The target is a eukaryotic autophagy-related protein.

Target sequence: MNKSSFKQEHDFEKRKAEALKIREKYPDRIPVIVEKAEQSDVPDIDKKKYLVPADLTVGQFVYVVRKRVHLSAEKAIFIFVDNVLPPTGAMMSSIYDEKKDEDGFLYVTYSGENTFGSSMDL

Starting nanobody, numbered sequentially like the target: DVQLQESGGGLVQAGGSLRLSCAASGSSVAGFEMGWWRQAPGKEREFVARIDVLGNTKLADSVKGRFTISIDSAENTLALQMNRLKPEDTAVYYCFAVFDGEYWGQGTQVTVSS

Predicted structure:
């Protein structure tokens, strides 16, 4: 399980109930939690919970996250699920179906580095 | 918490134009799906226009070619430019957004006279 501040702030039953409610009310969207990688120098994001359109690709979702982080065009950003970079052409709904947490949320981490949880200076 | 406030409504002659604005406070609107719905007296709310999270627009058939929707990220506002207005466009216009939930404005009255 990812170390998530959202999971630390909200107990499992509340998270599960909320994800179920979102899926029932918004069947064409998936509930996603977005958090910054611990060691990344990119800006913090102001909102963690996203109702992501089910037909959005990973690459399109990265674009949305860039806009929320207010990242300048020359700086890179990467999105991780289970510490792995998902393919940019994959649909977010497919990632959700495969990788959603037991509470019903998909947990996503963003970073300025393409190697999750590692900072190897060279 | 996000709050939406509409402005720019009023009385206008048929064939005229009006520009509605929706100011957002409490968060940047970047990454929001935003749009406009309207409600005429005695009718249910109906879709008018939206901008999705990628910036693509969709308009109701009844307003295509007459209305234009846009977002000004610097001003944190959503706009609806309404041209060639008809009496049938008379309604309360509501700003709407979806991100981590639903957000609605209080509405602004548009009245189109013959």
């Amino acid at each position: 399980m990812n170390k998530s501040s959202f999971k630390q702030e909200h107990d499992f039953e509340k998270r599960k109930a909320e994800a179920l409610k979102i899926r029932e009310k918004y069947p064409d969207r998936i509930p996603v939690i977005v958090e910054k990688a611990e060691q990344s120098d990119v800006p913090d994001i102001d909102k963690k919970k996203y109702l992501v359109p089910a037909d959005l690709t990973v690459g399109q979702f990265v674009y949305v996250v860039r806009k929320r982080v207010h990242l300048s065009a020359e700086k890179a950003i990467f999105i991780f699920v289970d510490n792995v970079l998902p393919p940019t052409g994959a649909m977010m709904s497919s990632i959700y179906d495969e990788k959603k947490d037991e509470d019903g949320f998909l947990y996503v981490t963003y970073s300025g580095e393409n190697t999750f949880g590692s900072s190897m200076d060279l | 918490d996000v709050q939406l406030q509409e402005s720019g409504g009023g009385l206008v002659q048929a064939g005229g134009s009006l520009r509605l604005s929706c100011a957002a406070s409490g968060s940047s609107v970047a990454g929001f799906e935003m749009g406009w719905w309207r409600q005429a007296p005695g009718k249910e709310r109906e879709f008018v226009a939206r901008i999705d999270v990628l910036g693509n627009t969709k308009l109701a058939d009844s307003v295509k070619g007459r209305f234009t929707i846009s977002i000004d990220s610097a001003e944190n506002t959503l706009a609806l430019q309404m041209n060639r207005l008809k009496p049938e466009d008379t309604a309360v216009y509501y700003c709407f957004a979806v991100f981590d939930g639903e957000y609605w404005g209080q509405g602004t009255q548009v009245t189109v006279s013959s």

However plausible they seem, all the structures and binding effects here are computed, not measured.

Against the starting design, our first baseline, L54R+D100S is predicted to leave a far poorer binder. In the baseline, Leu54 of the binder's CDR2 rests against target Leu56, Gln60 and Tyr63, while Asp100 of CDR3 forms a salt bridge with target Lys47. The variant has no reliable pose. Arginine may suit that largely nonpolar patch badly, but the two mutations cannot be judged separately.

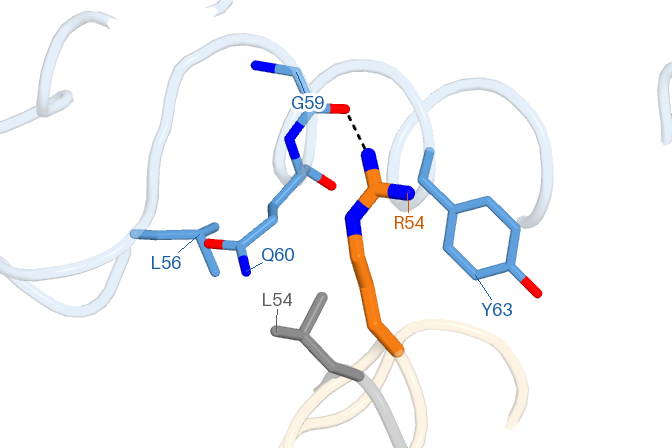
L54R beside target Leu56, Gln60 and Tyr63, with the old side chain gray, the new one orange and target residues blue. The close-ups each come from a single predicted structure, whose polar contacts are dashed; the text follows the consensus of the predictions, so the two can differ.

For S28P+L54Y, the forecast is a steep decline in affinity from the baseline. The backbone of Ser28, in CDR1, normally hydrogen-bonds to target Arg68. Proline could distort that loop, and tyrosine may be too bulky for the space Leu54 fills. The variant cannot be placed with confidence, so both ideas are inferences.

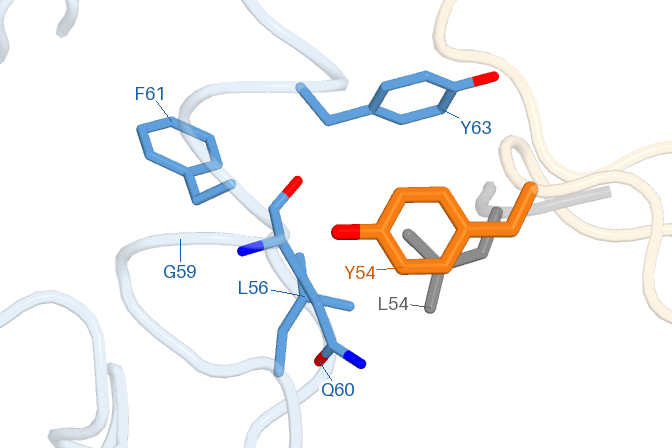
L54Y near target Leu56, Gln60 and Tyr63, with the variant laid onto the earlier design's pose.

Relative to the baseline, F99L+G101E raises predicted affinity. In CDR3, Leu99 gives up phenylalanine's contact with target Lys47 but still lies against Tyr50 and Arg68. It also keeps the backbone-to-backbone hydrogen bond with Leu51, on a target strand. Glu101, like the glycine before it, only grazes the target. Leucine may fit more comfortably, though the contacts do not explain the gain. This variant becomes the baseline.

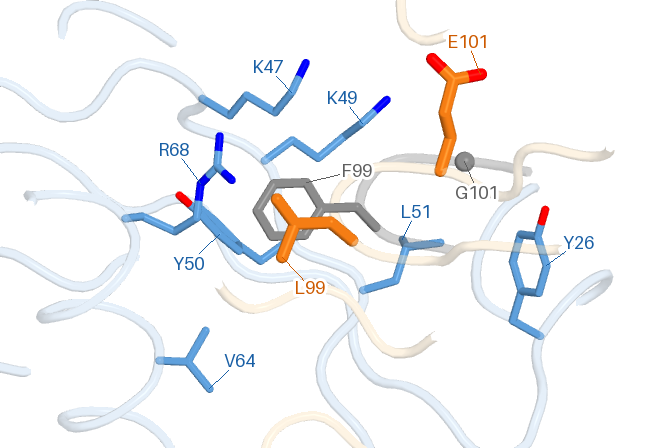
F99L+G101E among target Tyr26, Lys47, Tyr50, Leu51 and Arg68.

E33L+D100A comes out far worse than the new baseline in the prediction. Binder Glu33, in CDR1, loses its salt bridge with target Arg29, although the leucine still touches that residue. Ala100 keeps contact with target Lys49 but loses Lys47. Both mutations remove an acid from beside a basic residue, and a new hydrogen bond from binder Glu102 to target Tyr26 apparently does not compensate.

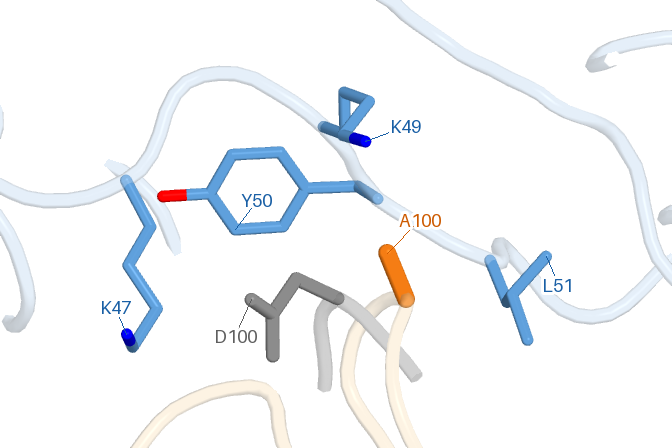
D100A beside target Lys47, Lys49, Tyr50 and Leu51.

On this prediction, G31E+L54Q would make binding much weaker. Binder Gly31 lies just within reach of target Val64 and Lys67, so glutamate brings bulk and charge close to a helix surface. Glutamine puts a polar amide where binder Leu54 meets target Leu56 and Gln60. Either could be costly, but no dependable pose emerges to show how.

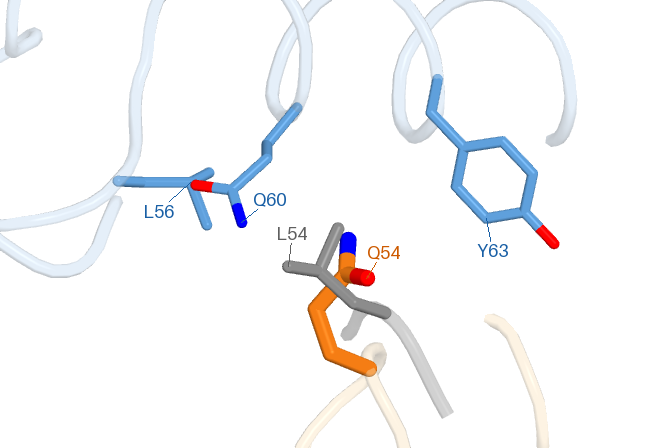
L54Q next to target Leu56, Gln60 and Tyr63.

The predicted binding call for S28Y+G31F is a loss. Binder Tyr28 leans on target Lys47 and Arg68 but lacks serine's backbone hydrogen bond, and Phe31 only brushes target Val64. The pose shifts, bringing binder Phe32 against target Tyr50, Leu51 and Val52. Meanwhile, binder Ala30 loses its hydrogen bond to Arg68, and Val53 and Leu54 leave target Leu56. The new packing seems not to repay those losses.

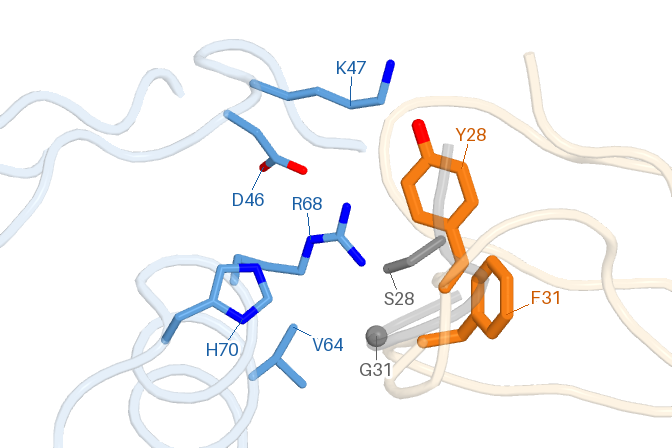
S28Y+G31F near target Lys47, Val64, Arg68 and His70.

L54Y+D100E is expected to leave a much poorer binder than the baseline. Glutamate keeps the charge that binder Asp100 offers target Lys47, though on a longer side chain, while tyrosine again enlarges position 54. The model settles on no trustworthy pose. Every variant replacing Leu54 has fared badly, which casts suspicion on that position without clearing Glu100.

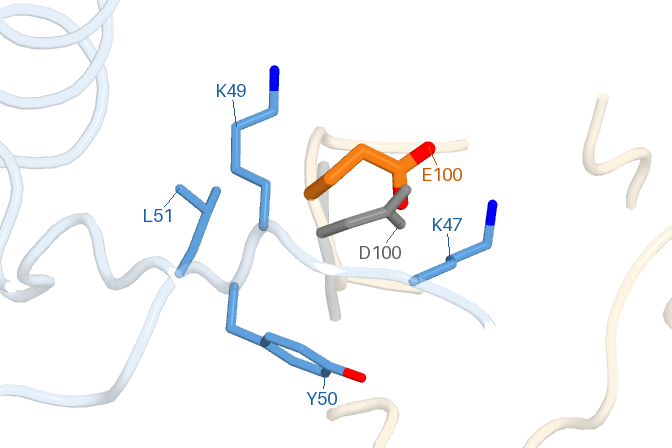
D100E beside target Lys47, Lys49, Tyr50 and Leu51.

Computed affinity for L99Y+D100Q shows a large decline from the baseline. Tyrosine puts a ring and a hydroxyl where binder Leu99 meets target Tyr50 and Arg68, and glutamine removes the charge paired with target Lys47. The variant's placement is too uncertain to read, but changing these neighbors together might disturb the backbone pairing with target Leu51.

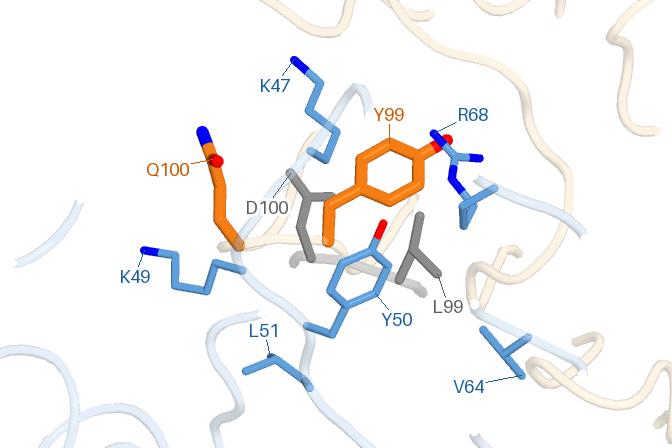
L99Y+D100Q among target Lys47, Tyr50, Leu51 and Arg68.

S28E+E102F keeps predicted affinity about at baseline. Binder Glu28 preserves the backbone hydrogen bond to target Arg68 and adds a hydrogen bond to His70. In CDR3, Phe102 keeps glutamate's contact with target Tyr26 and also reaches Leu51. Elsewhere, binder Leu54 slips off target Leu56. The gains and losses may cancel, and neither mutation is carried forward.

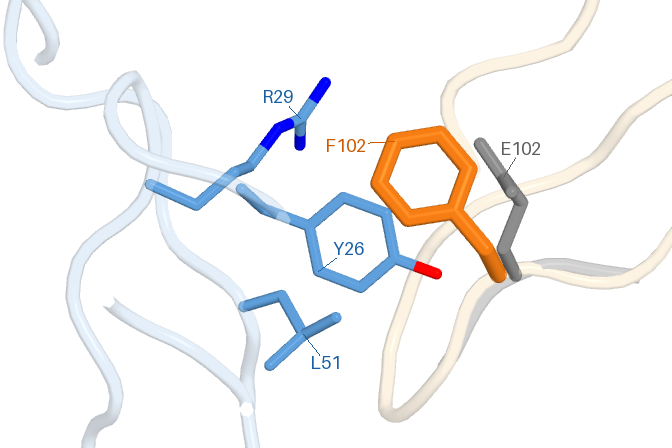
E102F beside target Tyr26, Arg29 and Leu51.

Set against the baseline, S28D+G31S is modelled as far worse. Binder Asp28 retains the backbone bond to target Arg68, and Ser31 merely skims target Val64. The larger changes are nearby: binder Ser27 loses its hydrogen bond to Arg68, Ala30 leaves target Lys67, and Val53 leaves target Leu56. Binder Phe32 gains target Tyr50, Val52 and Pro53. These modest substitutions seem to reseat CDR1 at a net cost.

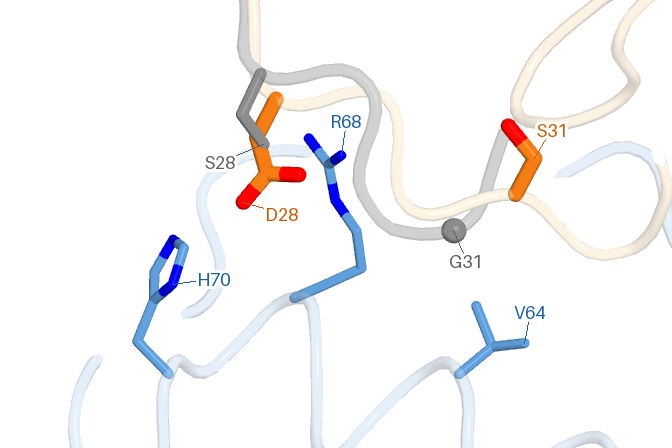
S28D+G31S near target Val64, Arg68 and His70.

By this prediction, G31S+E33N would greatly weaken binding. Serine again adds a polar side chain near target Val64. Asparagine is shorter than binder Glu33 and neutral, so it cannot reproduce the salt bridge to target Arg29. No convincing pose is found, and losing that charge pair is a plausible but unproven cause.

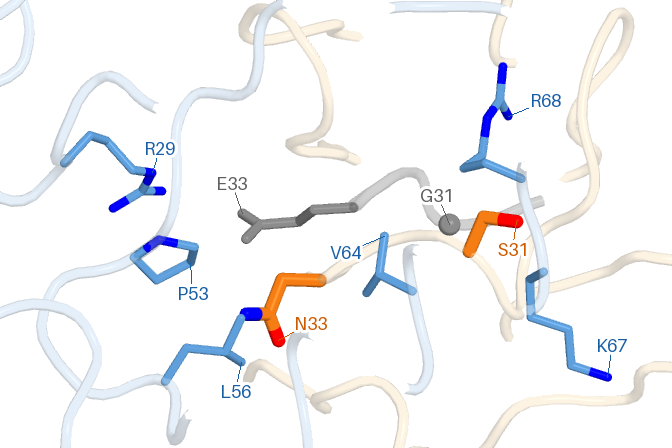
G31S+E33N with target Arg29, Pro53, Val64 and Lys67.

The computed binding call for G31P+D52Y is a gain. Binder Asp52, in CDR2, has no lasting contact, whereas Tyr52 lies against target Pro53, Asp55 and Leu56 and hydrogen-bonds to Asp55. An aromatic ring with a hydroxyl suits this mix of nonpolar and acidic groups. Pro31 hardly meets target Val64, but may stiffen CDR1.

The pose shifts, seating binder Phe32 against target Tyr50, Leu51 and Val52. Binder Ser27 and Ala30 lose hydrogen bonds to target Arg68, and Val53 leaves target Leu56. Phe32 also gained contacts in poorer variants, so Tyr52 or the proline may be what makes the trade worthwhile here. Both mutations join the baseline.

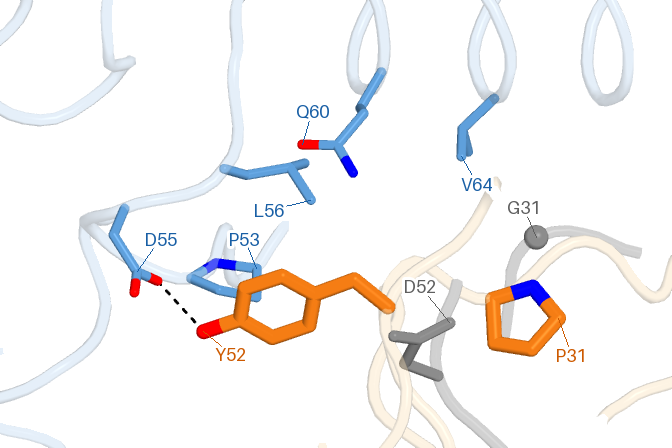
G31P+D52Y beside target Pro53, Asp55, Leu56, Gln60 and Val64.

Against this baseline, F32Y+V53N is predicted to give a far poorer binder. Binder Phe32 occupies a hydrophobic pocket lined by target Tyr50, Leu51, Val52, Pro53, Leu56, Phe61 and Val64, but Tyr32 makes no persistent contact. The pocket probably has little room or polar support for a hydroxyl. Binder Asn53 keeps only target Tyr63, losing valine's packing against Gln60 and Val64 and its backbone hydrogen bond to Gln60. Both mutations add polarity to nonpolar contacts, and either may be responsible.

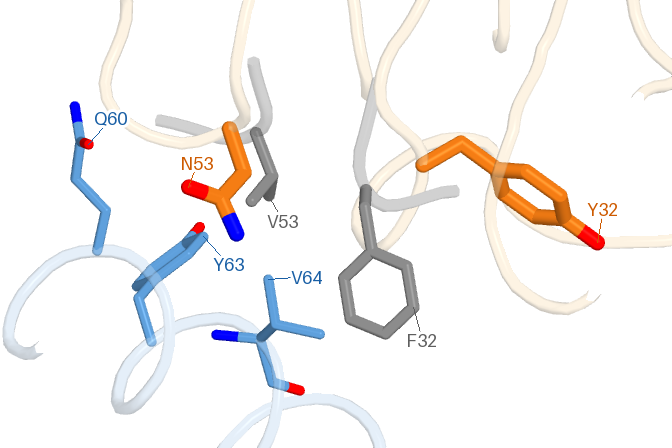
F32Y+V53N near target Gln60, Tyr63 and Val64, with the old binder laid onto the new pose.

The affinity forecast for S28R+E33R is a sharp decline from the baseline. Binder Arg33 would face target Arg29, turning an attraction into a repulsion. Binder Arg28 would add positive charge where the serine backbone bonds to target Arg68. Electrostatics offers a reasonable explanation, though there is no credible pose to check it against.

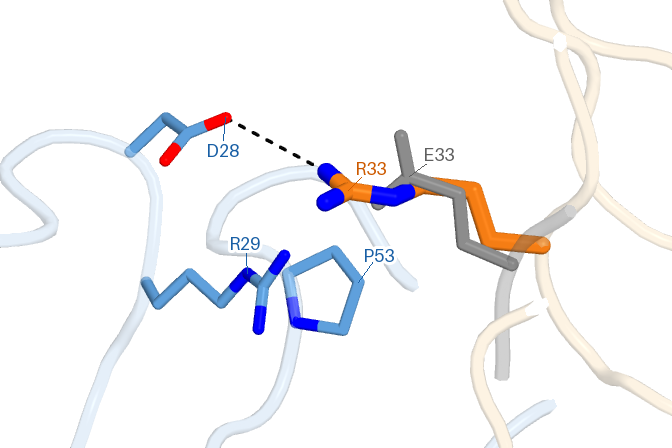
E33R beside target Asp28, Arg29 and Pro53.

Compared with the baseline, V53Y+F96W lowers predicted affinity. Binder Tyr53 keeps the backbone bond to target Gln60 and the contact with Tyr63, but loses valine's packing against Gln60 and Val64. In CDR3, Trp96 stays as peripheral to target Arg29 as phenylalanine is. Binder Phe32 also loses target Leu51, and Glu102 loses a salt bridge it makes with Arg29 in this baseline. The larger rings may loosen the fit, even though binder Leu99 gains target Lys47.

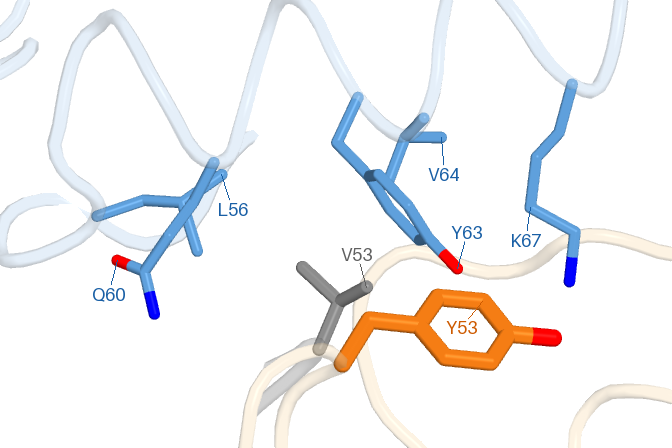
V53Y against target Gln60, Tyr63, Val64 and Lys67.

S28G+D100S comes out better than the baseline in the prediction. Binder Gly28 lacks serine's backbone bond to target Arg68. Ser100 gives up the salt bridge with target Lys47 and only lightly meets the stretch from Lys47 to Leu51. These contacts do not explain the improvement, though smaller residues might relieve loop strain. The result does show that Asp100 is dispensable in this setting, so its loss need not explain the earlier declines. This variant becomes the baseline.

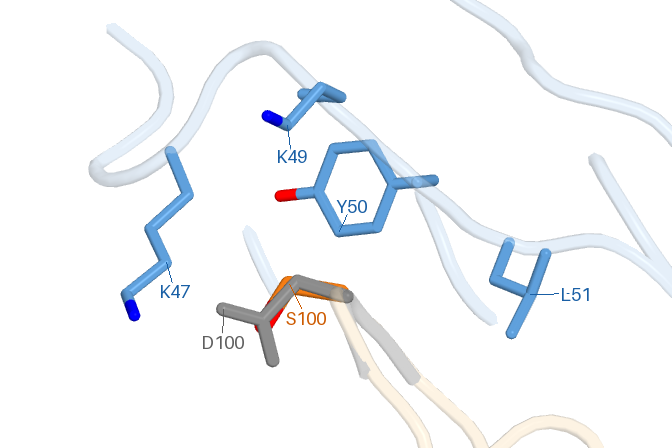
D100S beside target Lys47, Lys49, Tyr50 and Leu51.

On this prediction, E33L+L99E would make binding far weaker. Binder Leu33 touches target Pro53 but abandons the salt bridge with Arg29. Binder Glu99 keeps target Tyr50 and the backbone bond to Leu51, and swaps packing against Arg68 for a salt bridge. Binder Gly28 gains a backbone bond to Arg68 as Ser27 loses one, and Ala30 leaves target Lys67. A new charge pair apparently cannot make up for the lost one and the reduced packing.

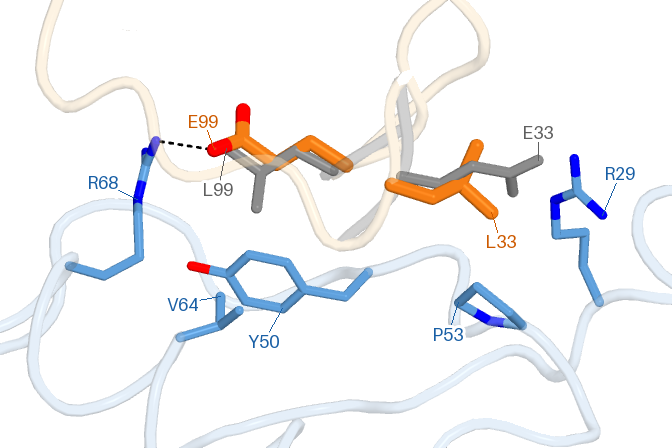
E33L+L99E among target Arg29, Tyr50, Pro53, Val64 and Arg68.

The best design overall carries S28G+G31P+D52Y+F99L+D100S+G101E. It is predicted to bind far better than the starting nanobody, with a confidently modelled interface.

Final sequence: DVQLQESGGGLVQAGGSLRLSCAASGSGVAPFEMGWWRQAPGKEREFVARIYVLGNTKLADSVKGRFTISIDSAENTLALQMNRLKPEDTAVYYCFAVLSEEYWGQGTQVTVSS

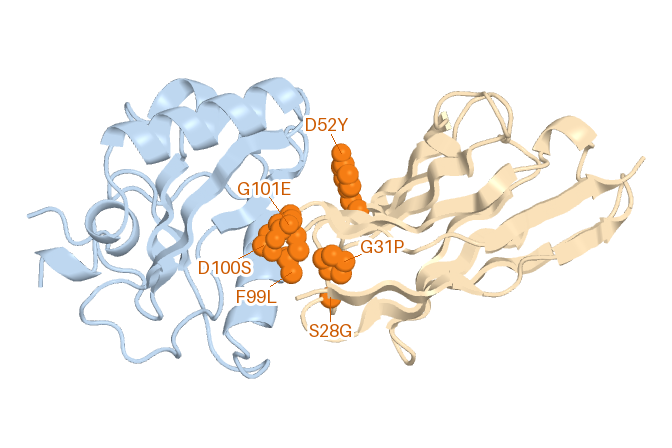
The whole final complex, with the target pale blue, the binder pale orange and the side chains that differ from the start as orange spheres.

For this target, the predictions favor a hydrophobic core with polar anchors around it. Binder position 32 is best served by phenylalanine in the pocket between the target's strand and helix. Position 52 favors tyrosine, covering target Pro53 and Leu56 and bonding to Asp55. Compact aliphatic residues suit positions 53 and 54, against target Gln60 and Tyr63, and leucine suits position 99, whose backbone pairs with target Leu51.

Around that core, the predictions favor an acid at binder position 33 for target Arg29, which binder Glu102 also engages. In the final model, binder Asp1 pairs with target Lys47, and the backbone of binder Ser27 bonds to target Arg68. The best design has small residues at 28 and 100 and proline at 31, where every other replacement belongs to a poorer variant.

The predictions argue against removing or reversing the charge at 33, adding polarity at 32, putting polar or bulky side chains at 53 or 54, and placing tyrosine or glutamate at 99. Because every variant combines two mutations, these preferences are inferences, best supported at 33 and 54, where several different replacements all accompany large predicted losses.